How does a protein grip a surface that is greasy in some places and charged in others? This site on the twitching motility protein PilT, from the PVC group, combines a loop bearing proline and leucine with helices carrying tyrosines and charged side chains. A binder must cover nonpolar carbon without stranding polar groups.

The target sequence is MAGGFPVRLLLDTSAVLHLAAGSLPPQATDVLRAGTPATISPVTPWELAIKVKGGKLTLPLPPLEYVISLTNRYRLAFSPASLDAPLLCAAADLPLIHRDPFDRILVATAIREQFAIVTPDRTIGSYPGVTTVW

The starting binder, a 71-residue helical miniprotein, is METEREKEYERKFKRFEKKYKKEILSKDNKKLQKTFRKFLKEVAGDNSNDKDFIAEALDVFIKLQEKARKR

Every structure and every effect on binding here comes from computation, not experiment. Each design is made from the current lead, initially the starting binder, and compared with it. Replacements are always in the binder.

Could N29A with I62M cost the binder some of its grip? Yes, the predicted grip loosens. In the binder's second helix, N29 hydrogen-bonds to the backbone of target L57 and L59, which alanine's methyl group cannot do. In the third helix, M62 keeps isoleucine's contacts with target A20 and Y66 and adds P60. The lost hydrogen bonds are a plausible cause, though the longer methionine may contribute.

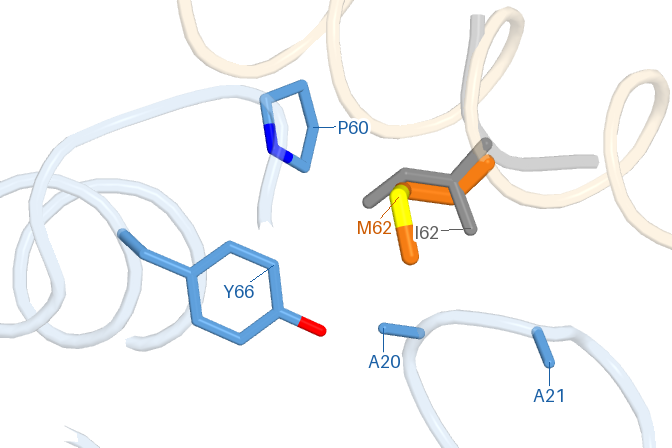
I62M near target A20, P60 and Y66, with the old side chain gray, the new one orange and target residues blue. In every panel, a dashed line is a polar contact in that particular model; only those that persist from model to model count as bonds in the text.

Would R37Q, A55E and L58N make a stronger or a weaker candidate? Much weaker, the prediction suggests, with no reliable bound arrangement. Glutamine cannot reproduce binder R37's salt bridge to target E65, and asparagine is a short, polar substitute for L58, which rests on target P60, L61 and Y66. Glutamate also adds bulk where A55 meets target R73.

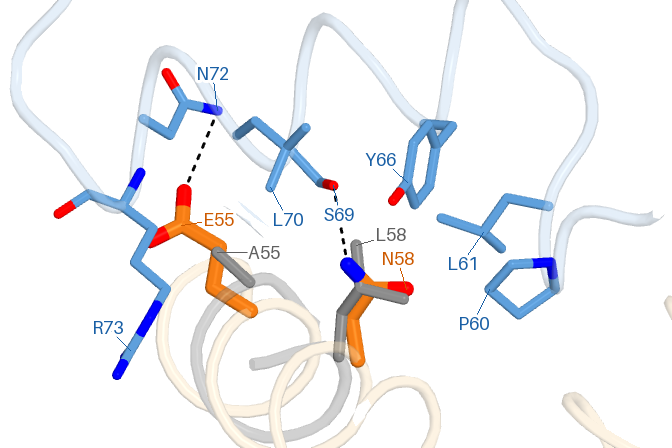
L58N and A55E with target P60, L61, Y66 and R73.

Is F36L with R37W expected to enhance or reduce affinity? It is expected to reduce it sharply, and the model cannot place the binder with confidence. Binder F36 covers target P60 and L61 with a broad ring that leucine may not match, while tryptophan offers target E65 no positive charge.

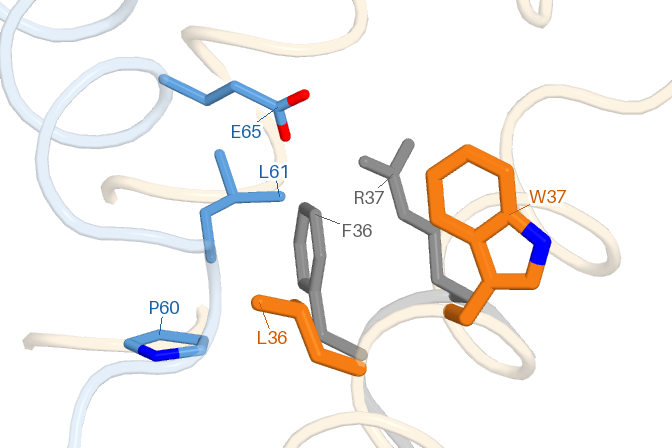
F36L and R37W, laid onto the earlier design's pose, with target P60, L61 and E65.

Are K27R, L32M, Q33K and L58Q together an improvement or a regression? They are a large predicted regression, without a dependable complex. Binder K27 only grazes the target, but L32, Q33 and L58 all surround target P60. Q33 also hydrogen-bonds to the backbone of target L59, so several supports of one loop are disturbed at once.

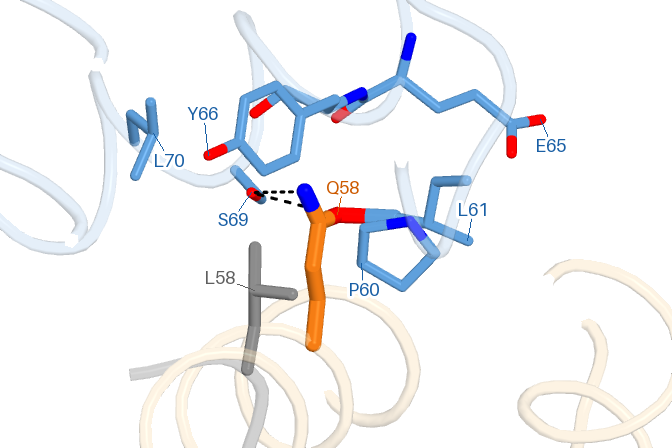
L58Q with target P60, L61 and Y66.

Is the E6R, L32F and I54M design predicted to bind more strongly? No, it appears far weaker, and its placement is uncertain. In the binder's first helix, E6 pairs with target R73, so arginine there likely turns attraction into repulsion. Phenylalanine may also crowd the spot where L32 lies against target T58, L59 and P60. Binder I54 has little contact to lose.

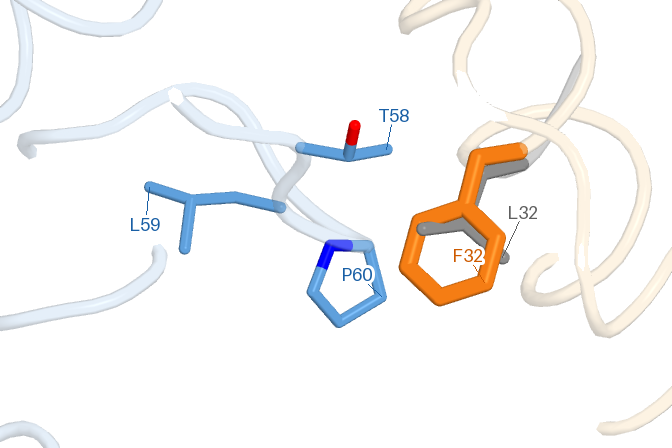
L32F with target T58, L59 and P60.

Is the interaction likely to be reinforced by I62T, E66H and R69L? Yes, it is predicted to be reinforced, and this design becomes the current lead. Threonine keeps isoleucine's branched shape and its contact with target A20, but gives up Y66. Histidine sits on target A21, as glutamate did, without the negative charge. Binder position 69 has no steady contact either way, while binder K63 gains target G22. The contacts do not single out a cause.

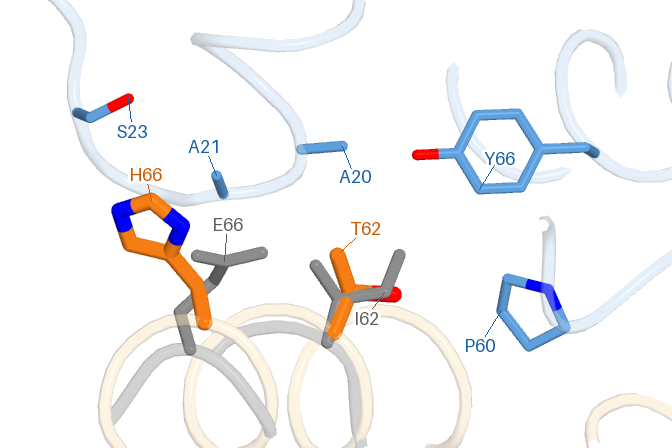
I62T and E66H with target A20, A21 and Y66.

Could I54F, A55S, L58Q and D59I cost the binder some grip? Yes, the modelled grip slackens despite new contacts. F54 meets target L61 and S69, and S55 hydrogen-bonds to target N72. I59 trades aspartate's polar bonds with target R73 and Y74 for packing on those residues and L70. Q58 bonds to target S69 but leaves P60 and Y66, suggesting that a hydrogen bond poorly repays the lost nonpolar cover.

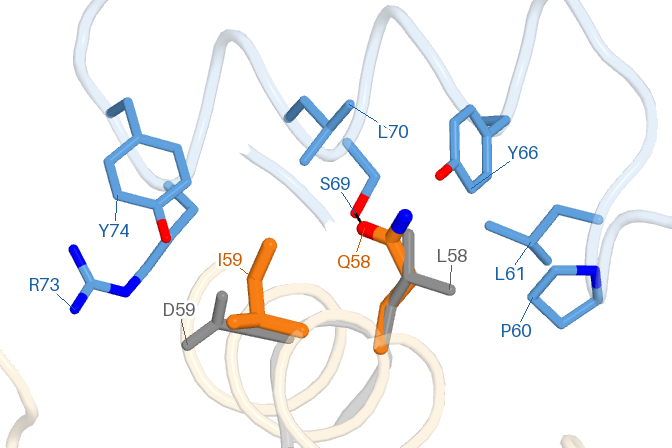
L58Q and D59I with target P60, Y66, S69, R73 and Y74.

Would D52L with D59V make a stronger or a weaker candidate? Stronger, by prediction, and it takes over as the current lead. L52 loses aspartate's hydrogen bond to target N72. V59 gives up a salt bridge and a hydrogen bond, instead lying against target R73 and Y74. An arginine's carbon chain and a tyrosine's ring can both suit a nonpolar neighbor. Target R73 also keeps its salt bridge to binder E6 and gains a bond to the backbone of binder M1, which may make the aspartate dispensable.

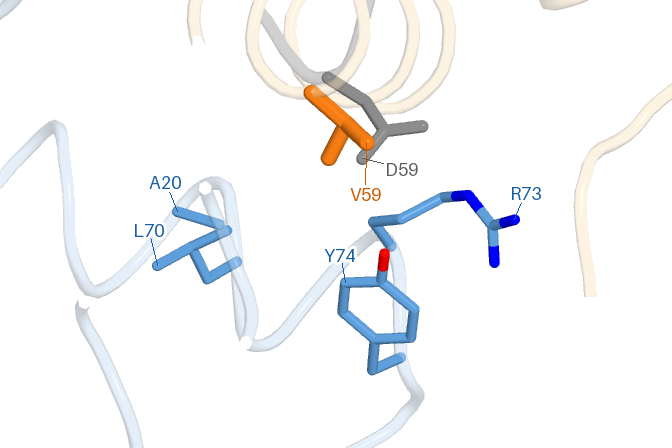
D59V with target R73 and Y74.

Are R37Y, L58Y and T62S expected to enhance or reduce affinity? A steep reduction is expected, with no trustworthy binding position. The binder loses its charged partner for target E65, takes a bulky phenol in place of L58, and sheds a methyl group beside target A20. Any of these could matter.

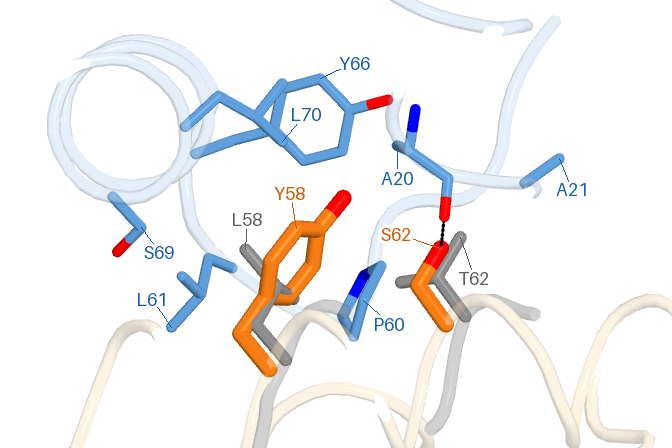
L58Y and T62S with target A20, P60, L61 and Y66.

Do K51R, E56R and L58F improve on the current lead or regress from it? Predicted binding regresses. Binder positions 51 and 56 only brush target N72 and R73, before and after, although R56 brings like charges close. F58 keeps leucine's contacts and adds target S69 and L70, so touching more residues does not guarantee a better fit.

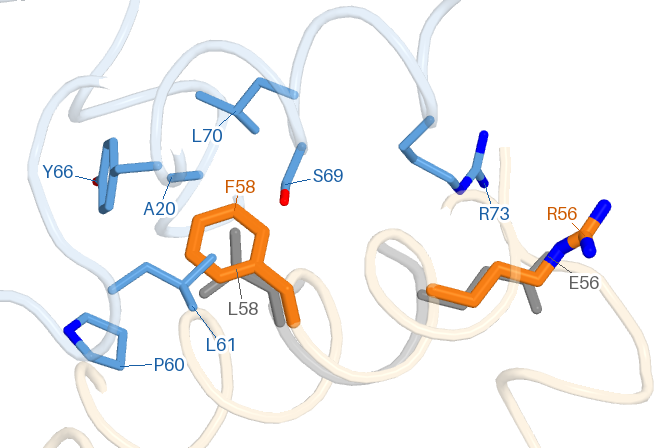
L58F and E56R with target P60, L61, Y66, L70 and R73.

Is the D28G, F36Y, R37K and L58K design predicted to bind more strongly? No, it appears much weaker, and no convincing complex emerges. Binder D28 is peripheral, and K37 keeps a positive charge, if with shorter reach. Y36 and K58, however, bring a hydroxyl and a charge to the greasy patch at target P60 and L61, where burying them is probably costly.

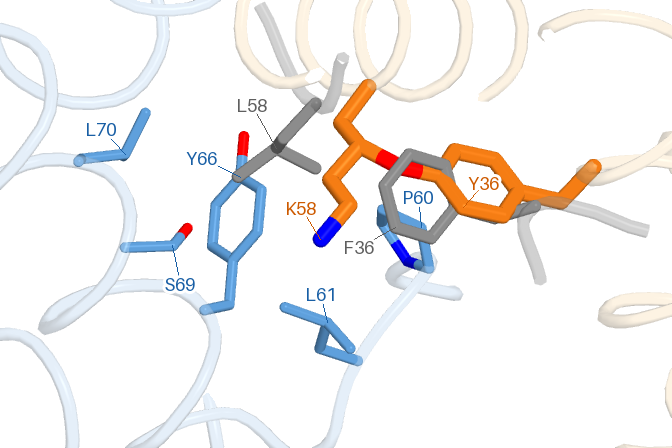
L58K and F36Y with target P60, L61 and Y66.

Are M1D, E6Q and T62L likely to reinforce the interaction? No, they are predicted to undermine it badly. Target R73 loses both the bond to binder M1's backbone and the salt bridge to E6, as neutral Q6 hardly reaches it. L62 adds target P60 and Y66 to its A20 contact, resembling the earlier methionine, but this evidently does not compensate.

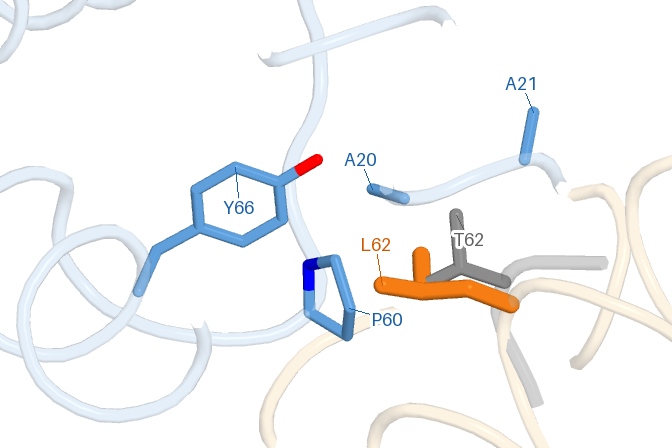
T62L with target A20, P60 and Y66.

Could E6K, R37G, K51T and K63Q cost some grip? Yes, the computed grip loosens greatly. Binder positions 51 and 63 keep similar contacts with target N72 and A21, but K6 and G37 lose touch with the target. Losing the salt bridges to target R73 and E65 is the likeliest explanation, even though binder E56 now pairs with R73.

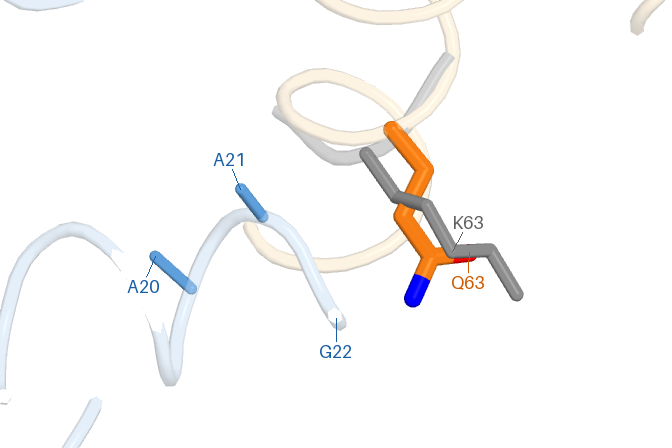
K63Q with target A20, A21 and G22.

Would E10R, D28S, S48A and Q65R make a stronger or a weaker candidate? Stronger, the model indicates, so this is now the current lead. Binder positions 10 and 48 stay clear of the target, S28 skims target T58 as aspartate did, and R65 newly grazes it. Binder K63 regains target G22. Such small changes in contact do not explain the gain.

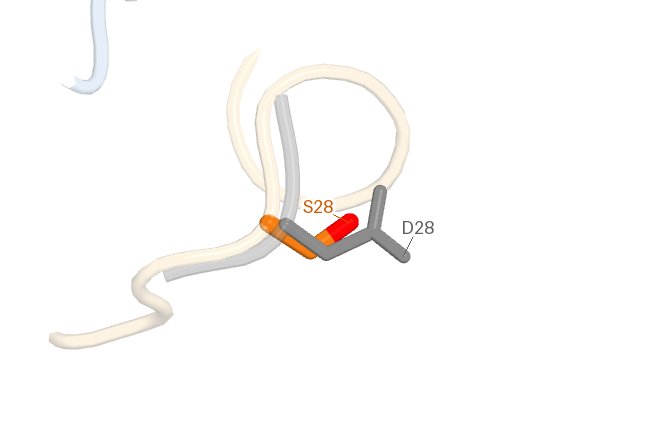
D28S, with no target residue close enough to be drawn.

Are K51P, T62V and H66K expected to enhance or reduce affinity? They are expected to do neither, and the current lead stays. Valine, shaped like threonine, keeps target A20 and adds A21 and P60, whereas K66 only brushes target A21 and S23. Binder position 51 remains marginal. The changes may be individually harmless or may cancel.

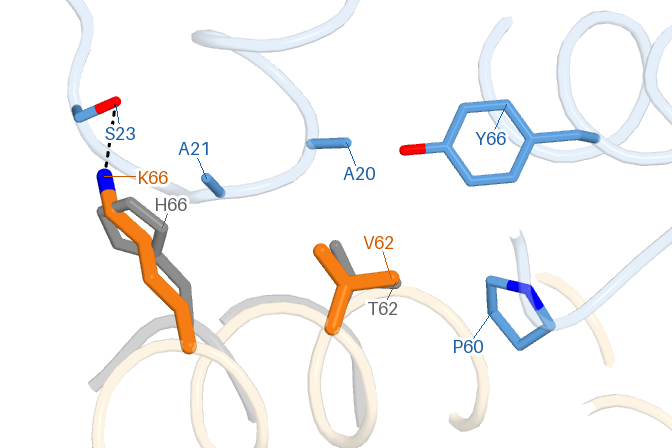
T62V and H66K with target A20, A21, S23 and P60.

Are E2D, R37F, L58R and K63L an improvement or a regression? They are a severe predicted regression, with no credible bound orientation. Binder E2 has only a glancing contact, and K63 lies by target A21 and G22. More likely culprits are F37, which cannot form a salt bridge with target E65, and R58, which puts charge where leucine covers target P60, L61, Y66 and L70.

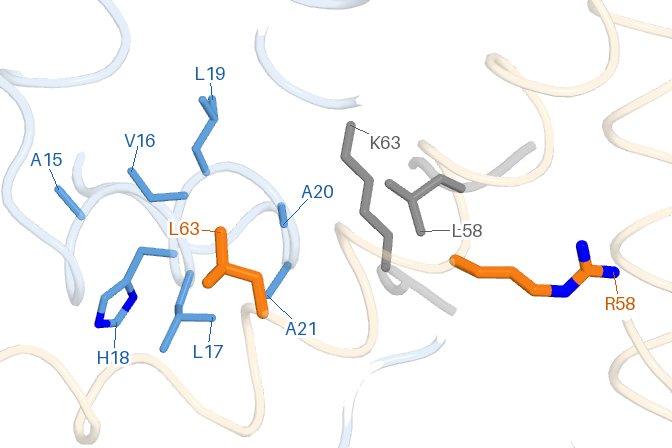
K63L and L58R, laid onto the earlier design's pose, with target L19, A20 and A21.

The best design overall carries E10R, D28S, S48A, D52L, D59V, I62T, Q65R, E66H and R69L. Its modelled interface is confident, and it is predicted to bind far better than the starting binder.

Its sequence is METEREKEYRRKFKRFEKKYKKEILSKSNKKLQKTFRKFLKEVAGDNANDKLFIAEALVVFTKLRHKALKR

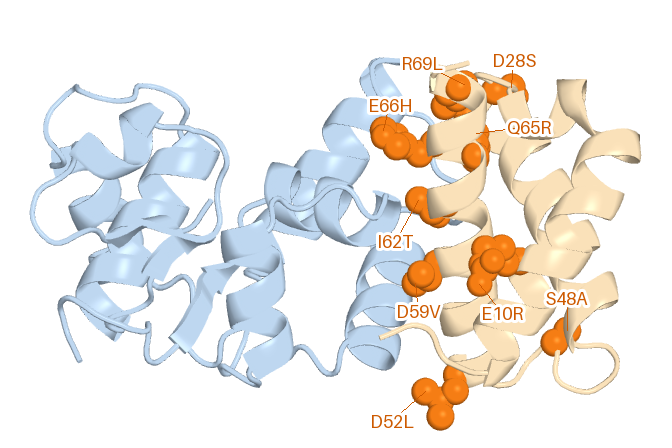
The final complex, with the target pale blue, the binder pale orange and side chains that differ from the start as orange spheres.

What, then, does this target want? The predictions favor a nonpolar cradle of binder L32, F36, L58 and F61 around target P60, with the amides of binder N29 and Q33 bonding to that loop's backbone. They favor keeping binder E6 opposite target R73 and binder R37 opposite target E65. Compact, branched side chains appear to suit the binder's third helix: valine at 59 against target R73 and Y74, and threonine or valine at 62 against target A20.

The predictions argue against removing either salt bridge, putting polar, charged or aromatic groups at binder position 58, or placing longer side chains at 62. Because every design combines replacements, these are recurring patterns, and no single replacement has its effect isolated.